# Replacing residues in an antibody Fv against a bacterial potassium channel

A helical lysine, directly after a glutamate, is the landmark of this site on a voltage-gated potassium channel from Bacillaceae. The site also includes a serine-proline-threonine loop, hydrophobic strand residues and an aspartate-rich loop.

The target, possibly a single domain of the channel: MNYTNQDHIIIIGWNKKSESAINELLKSNQKVEVVLIDTLERSPVDVSNERVHYIQGSPTEKETLYKANINKAKSVIVFSDDTIPDSSLRDAKTLNVAIVV

The starting Fv: VH: DVQLQESGPSLVKPSQTLSLTCSVTGDSITITFWSWIRKFPGNRLEYMGFVFFNGFTEYNPSLKSRISITRDTSKNQYYLDLNSVTTEDTATYYCANLGDAYWGQGTLVTVSA VL: DIVLTQSPATLSVTPGNSVSLSCRASQSVSSALHWYQQKSHESPRLLIKYASKLMSGIPSRFSGSGSGTDFTLSINSVETEDFGMYFCQQGRFLLVTFGGGTKLEIK

This is the structural model for those sequences.
Amino acid sequence: MNYTNQDHIIIIGWNKKSESAINELLKSNQKVEVVLIDTLERSPVDVSNERVHYIQGSPTEKETLYKANINKAKSVIVFSDDTIPDSSLRDAKTLNVAIVV
Amino acid sequence: DVQLQESGPSLVKPSQTLSLTCSVTGDSITITFWSWIRKFPGNRLEYMGFVFFNGFTEYNPSLKSRISITRDTSKNQYYLDLNSVTTEDTATYYCANLGDAYWGQGTLVTVSA
Amino acid sequence: DIVLTQSPATLSVTPGNSVSLSCRASQSVSSALHWYQQKSHESPRLLIKYASKLMSGIPSRFSGSGSGTDFTLSINSVETEDFGMYFCQQGRFLLVTFGGGTKLEIK
């Protein structure tokens, strides 16, 4: 469903690294909200936690990104497929933080 | 109406760099993922990689040491550079936004001495 | 790497008959499996998104089914404009892969 708040962190892709990152974000900042985007039919995260939200859809589709309110996000972090790691390149790029207009 | 158009050389010599431009009109490349795909003789499609709005890229591992995808948001263009080409890189190259199903017309690039 | 295996490689069919094309993924892609048609000298055309969602403008004789690893594209009563290549594409992961294709040709 649509996320309507702002200053949240959008996480693209569910894997072991993004699971760890979400847990660390929630632990280190008690006010942060996290919006996970993945194509999985069921949320892999516990959405009963009001700070954790799930948007089912492809991040390659504009509609999915708009449902996550990307224009109001603090940052977007991309976690690519763990099965094809270039760990030095992926680590540098998955730490890329950008505020999307 | 969104349109993508590939431009660049149709003939490249072995060992050189293949450089292509995708010009996008009718939409901004500042959101979503923008891809390059190629079709070999024999009709096999190969996904080459993408660039995301913030500059993040990911490449097909078979091309990783040779490929670079970049963008220029002020020109609404994104680019493919493929280094050290061989005749096996002869293909029709497409730029595409797969999520919203926009494809360029494709440009045939022949690698030949 | 996700491998998509399409079978058969070539399908010969008389117009009016129905066919099914198979796509098998090496690991689950959930429902994120898309089908394309590509005719000679044209760019790929998206037919089916998310295994079974028929795209606007695509004739209703096309349908898709499956989830996980096994997917089928069906064409009821093939018409002459349907001949060409058919590809499946997984969209579960950002690094996309395509199947090897099925050529649909006139018998």

All structures and binding outcomes here come from computation, not experiment. HC and LC mark the binder's heavy and light chains, each numbered sequentially rather than by an antibody scheme.

At the start, HC D27 forms a salt bridge with that lysine, target K62, and LC K49 pairs with target E61. HC F52 and F56 cover the target's strand residues, while LC R92 pairs with target D38.

## HC E58Y

HC E58Y ranks worse than the starting design, which remains the current lead. The CDR-H2 glutamate hydrogen-bonds to target S80, whereas tyrosine only grazes target D82. The pose shifts, and although CDR-L3 gains contacts with target D82, HC F52 loses target I12 and V76, and HC F56 loses target V78. That lost hydrophobic cover may be the cost.

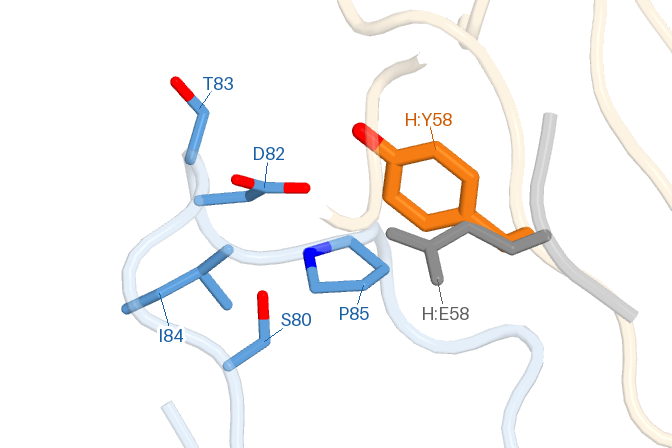
HC E58Y near target S80 and D82, with the old side chain gray, the new one orange and target residues blue. Here and below, any dashes link polar atoms that lie close in one sampled model; the text counts only contacts that most of the models share.

## HC F56P

With HC F56P the ranking is essentially unchanged, and the replacement is not kept. The CDR-H2 ring lies against target V78, while proline only brushes target N96 and V97. HC F52 also loses target I12. The ring at position 56 therefore seems dispensable despite its contact.

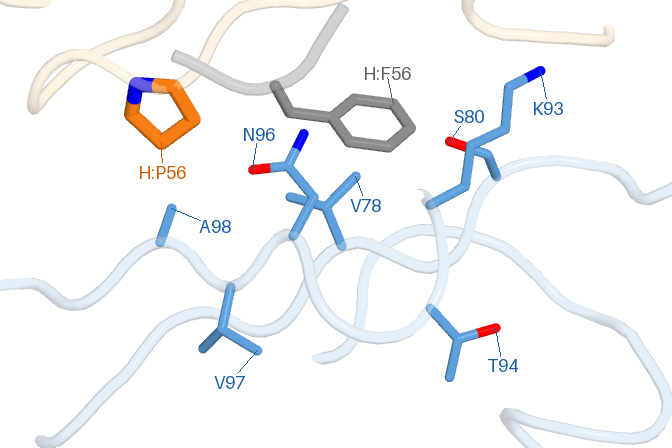
HC F56P with target V78, N96 and V97.

## HC I31F/F52L/A101G

The triple replacement HC I31F/F52L/A101G ranks worse. In CDR-H1, phenylalanine keeps target Y66 and adds K62 and N71. In CDR-H2, leucine retains only V76 of the target's I12, V76 and V78 patch. Position 101 in CDR-H3 has no steady contact either way. Thinner cover of the strands is a plausible cause, but the pose moves and the effects cannot be separated.

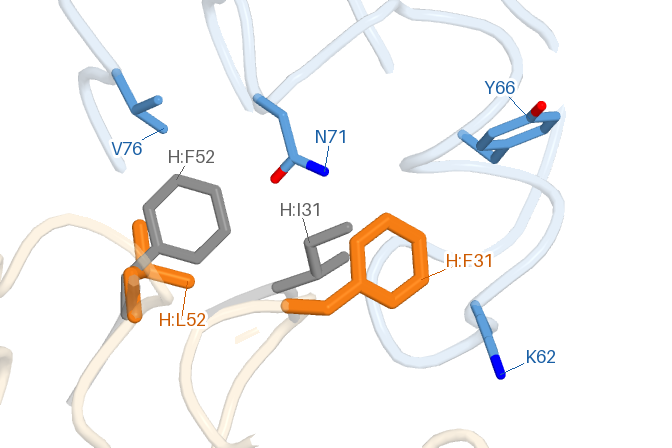
HC I31F/F52L with target K62, Y66, N71 and V76, the old binder overlaid on the new pose.

## HC N54R and LC V96S

HC N54R with LC V96S ranks far better and becomes the current lead. The CDR-H2 asparagine hardly reaches target V76, but the longer arginine rests against target V97 and A98. LC position 96, in CDR-L3, has no steady contact before or after. Nearby, LC L94 gains target I12, while HC F52 loses target V78. Arginine's reach is the visible explanation, though serine could help indirectly.

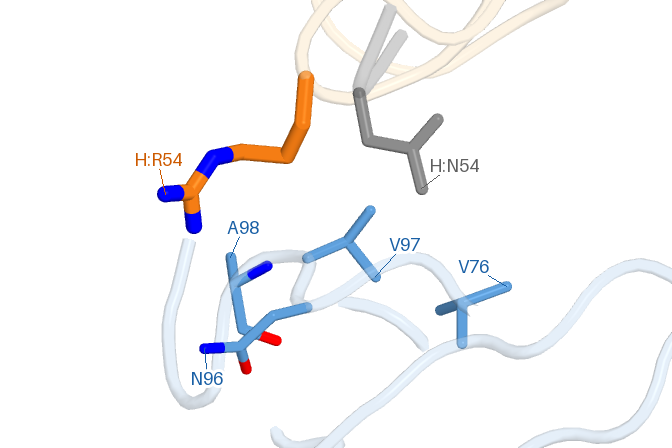
HC N54R with target V76, V97 and A98.

## HC F33K/F56R

HC F33K/F56R ranks far worse than the current lead. Arginine keeps the contact with target V78, reaches A98, and hydrogen-bonds to the V78 backbone and S80. The CDR-H1 lysine keeps target T60 but loses P59, and the pose shifts. The new hydrogen bonds may not repay the cost of placing charges where aromatic rings sat.

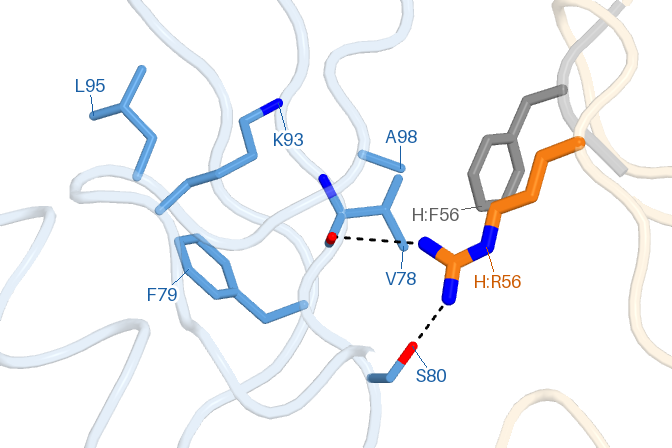
HC F56R with target V78, S80 and A98.

## HC F53A and LC L94W

Pairing HC F53A with LC L94W gives a design that ranks far worse. HC F53, in CDR-H2, spans target I70 and V76, whereas alanine meets target I99 instead. The CDR-L3 tryptophan keeps target I12 and adds V78, F79 and S80. Losing the ring between helix and strand may outweigh these gains, or tryptophan may be too bulky.

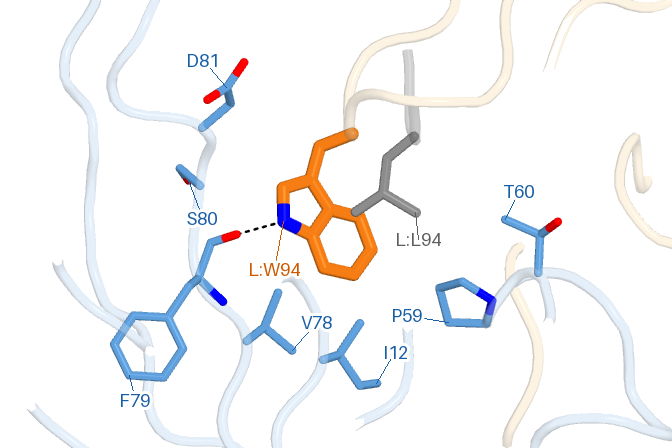
LC L94W with target I12, V78, F79 and S80.

## HC F56Y/G99A

This step, HC F56Y/G99A, ranks worse. Tyrosine sits against target V78 just as phenylalanine does. In CDR-H3, alanine presses on target T60 and E61, which glycine only skims, and HC D100 loses its hydrogen bond to the target K62 backbone. The added methyl group is the likelier cause.

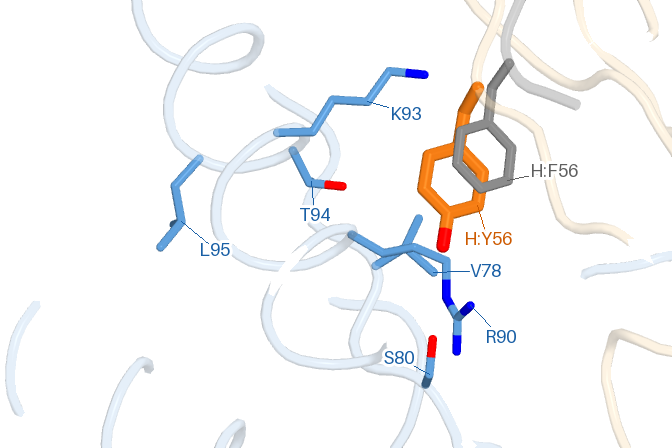
HC F56Y with target V78 and S80.

## HC G99L

HC G99L ranks far worse. Glycine lies at the edge of contact with target T60 and E61, and the leucine variant yields no reliable placement, so its contacts cannot be read. A large side chain probably lacks room here, or CDR-H3 needs glycine's backbone freedom.

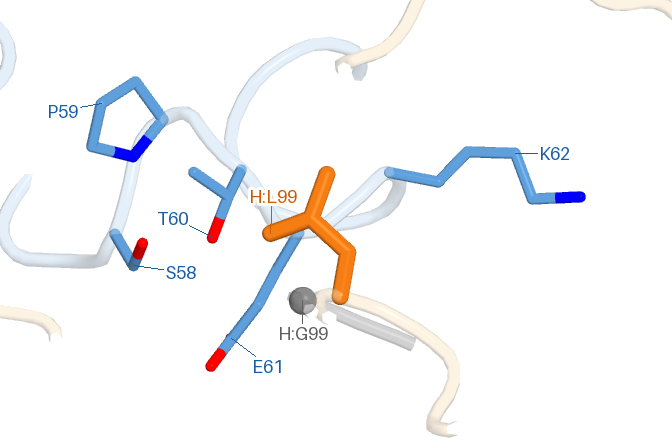
HC G99L laid onto the earlier design's pose, beside target S58 through K62.

## HC R54M and LC S31H

HC R54M plus LC S31H ranks about level with the current lead and is not adopted. Methionine reduces arginine's contact with target V97 and A98 to a faint touch on A98. In CDR-L1, histidine lies against and hydrogen-bonds to target E41, which serine scarcely reaches. A loss and a gain may cancel, or both may be minor.

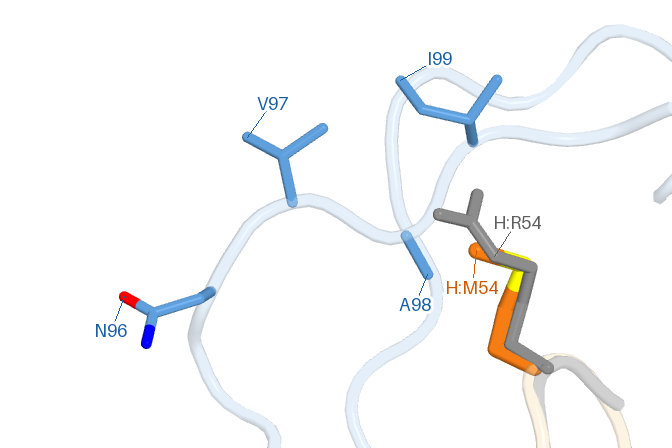
HC R54M with target V97 and A98.

## HC T32K/F56L

The design carrying HC T32K/F56L ranks worse. Leucine preserves the contact with target V78. The CDR-H1 threonine rests against target K62, so a lysine there brings like charges together. The pose shifts, and target K62 loses both its salt bridge to HC D27 and its backbone hydrogen bond to HC D100. Repulsion is a reasonable reading.

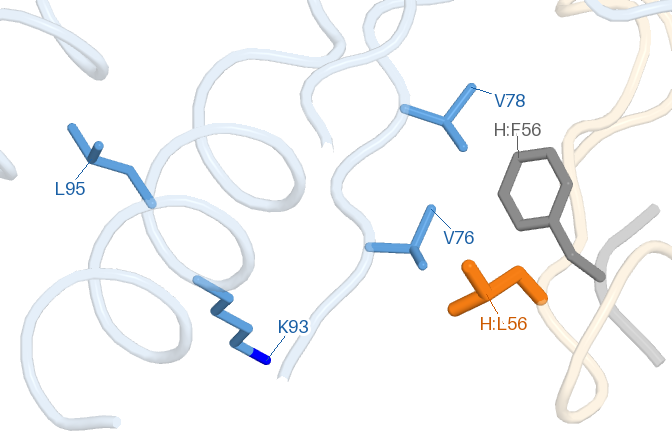
HC F56L with target V76 and V78.

## LC S31E

LC S31E makes no real difference to the ranking, so serine stays. Its marginal contact with target E41 gives way to no steady contact at all. This CDR-L1 position seems peripheral enough for a glutamate to avoid the target's acid.

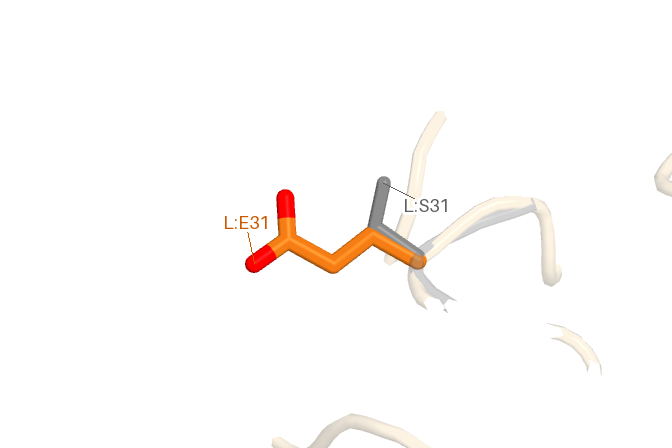
LC S31E, with the old binder overlaid on the new pose and no target residue close enough to draw.

## HC I31G

HC I31G ranks worse. Isoleucine lies against target Y66 and I70, while glycine just grazes target L65. HC F53 also loses target V76, suggesting that this CDR-H1 side chain both covers the helical surface and helps seat CDR-H2.

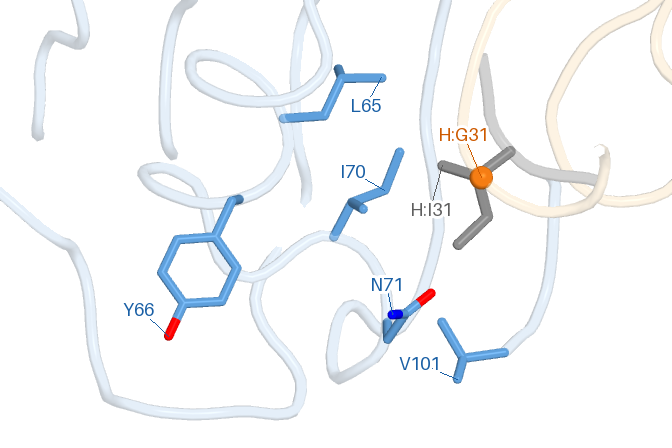
HC I31G with target L65, Y66 and I70.

## HC G99A

On its own, HC G99A ranks far worse. Alanine makes firmer contact with target T60 than glycine does, but the pose shifts, and HC F52, F53 and F56 lose target I12, V76 and V78 respectively. Even a methyl group here appears enough to unseat the binder. The contacts leave open why the penalty is milder alongside HC F56Y.

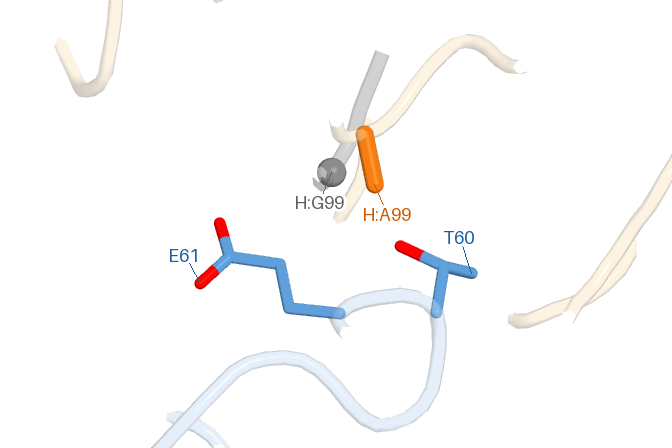
HC G99A with target T60 and E61.

## HC F56S and LC S31G/G91E

HC F56S with LC S31G/G91E ranks better, and all three replacements enter the current lead. HC S56 gives up target V78, and LC G31 loses the faint touch on target E41. In CDR-L3, a glycine that skims target T39 and S58 becomes a glutamate hydrogen-bonded to target S58 and T60.

A carboxylate suits these hydroxyl-bearing residues, making LC G91E the likeliest contributor, though no variant isolates it. HC F52 also picks up target I70 and V78, perhaps covering for the missing ring, while HC D100 loses its bond to the target K62 backbone.

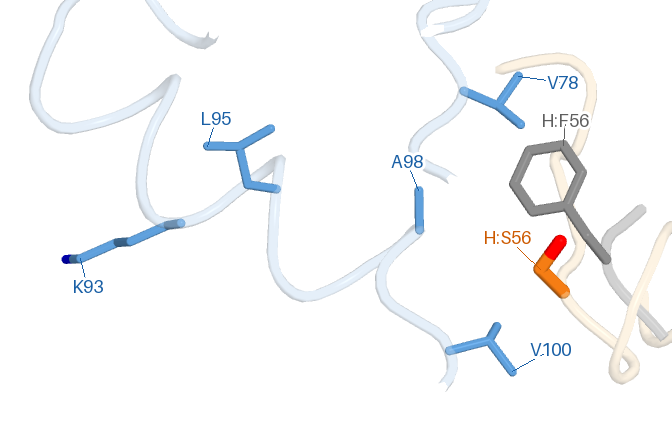
HC F56S with target V78, L95 and A98.

## HC R54N

The reversion HC R54N ranks far worse, so arginine stays. In the current lead it hydrogen-bonds to the backbone of target A73 and K74, whereas asparagine only brushes target A98 and I99. HC F52 loses target I70 as well. This step isolates position 54 and suggests that reach matters, which also fits the tolerance of a long methionine in the earlier pair.

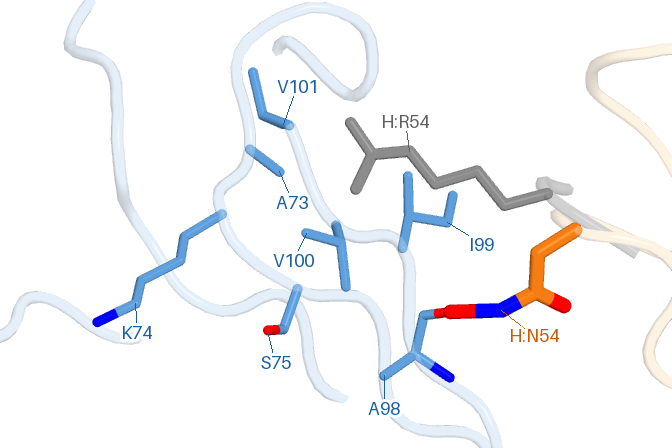
HC R54N with target A73, K74, A98 and I99.

## HC E58Y on the current lead

HC E58Y now ranks better and is carried forward. The hydrogen bond to target S80 again disappears, and tyrosine makes no steady contact. This time the pose holds: HC D100 regains the target K62 backbone and LC Y50 meets target T39, although contacts with target I12 and P59 are lost.

These contacts do not clearly explain the gain. The smaller serine at HC position 56 may leave room for tyrosine, but other positions have also changed since the first step.

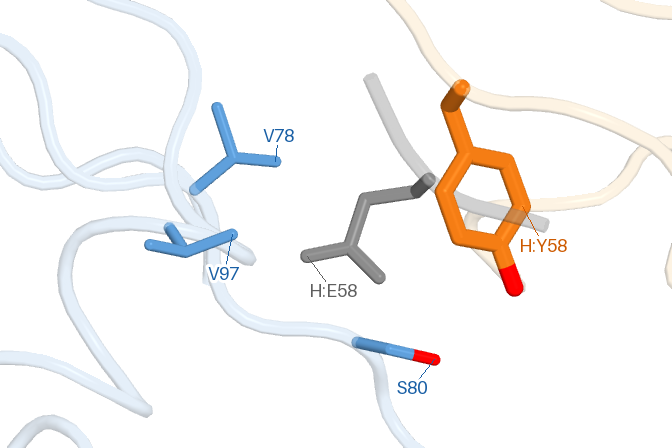
HC E58Y with target V78, S80 and V97.

## HC F33Y/F53A and LC Y50N

HC F33Y/F53A combined with LC Y50N ranks far worse, and the binder cannot be placed reliably. In the current lead, HC F33 touches target T60, HC F53 covers target I70 and V76, and LC Y50 in CDR-L2 lies against target T39 and S58, hydrogen-bonding to the latter. Removing rings from both chains plausibly strips away too much support, though no single replacement can be blamed.

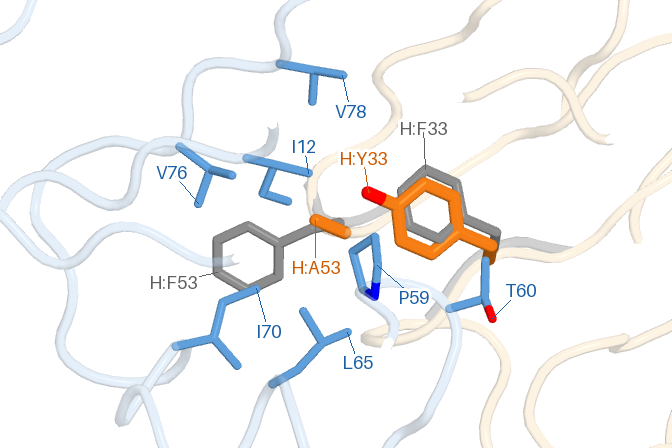
HC F33Y/F53A with target P59, T60, I70 and V76.

## HC F53P and LC F93D

With HC F53P and LC F93D, the design ranks far worse. Proline meets target V101 in place of I70 and V76, and may distort CDR-H2. In CDR-L3, a ring lying against target D81 and D82 becomes a negative charge beside D81. The pose shifts, HC I31 loses target L65 and I70, and HC R54 loses the target K74 backbone. Both lost hydrophobic contact and repulsion could contribute.

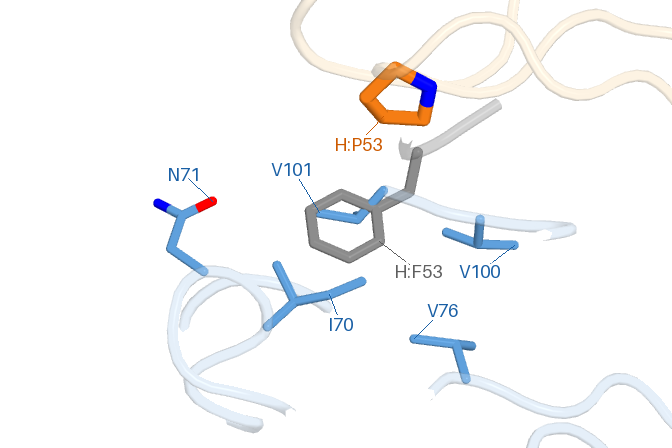
HC F53P with target I70, V76 and V101.

## HC N54R/F56S/E58Y and LC S31G/G91E/V96S

The best design overall carries these replacements, ranks far better than the start and has a confidently predicted interface.

Its sequence: VH: DVQLQESGPSLVKPSQTLSLTCSVTGDSITITFWSWIRKFPGNRLEYMGFVFFRGSTYYNPSLKSRISITRDTSKNQYYLDLNSVTTEDTATYYCANLGDAYWGQGTLVTVSA VL: DIVLTQSPATLSVTPGNSVSLSCRASQSVSGALHWYQQKSHESPRLLIKYASKLMSGIPSRFSGSGSGTDFTLSINSVETEDFGMYFCQQERFLLSTFGGGTKLEIK

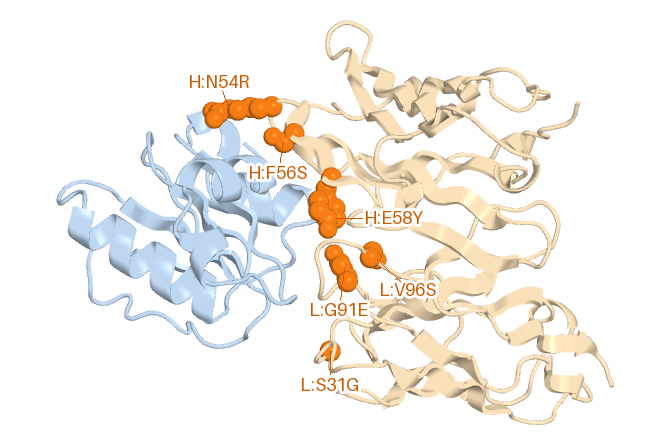
The final complex, with the target pale blue, the binder pale orange and side chains that differ from the start as orange spheres.

The predictions favor hydrophobic side chains at HC I31, F52 and F53, covering target L65, Y66, I70, V76 and V78. Beside them they favor a long side chain at HC position 54, where arginine reaches the target backbone at A73 and K74. Around target S58 and T60, the preferred arrangement combines the rings of HC F33 and LC Y50 with a hydrogen-bond acceptor, LC E91, and glycine at HC position 99.

Charges in the favored design are complementary: HC D27 faces target K62, LC K49 faces target E61, and LC R92 faces target D38 and D81. LC position 31 and HC position 56 appear more forgiving, while tyrosine at HC position 58 depends on its background.

For predicted binding, avoid adding a side chain at HC G99 or cutting back HC I31 or R54. The combined replacements also argue against removing the HC F53 ring, or placing a positive charge beside target K62 or a negative one beside target D81.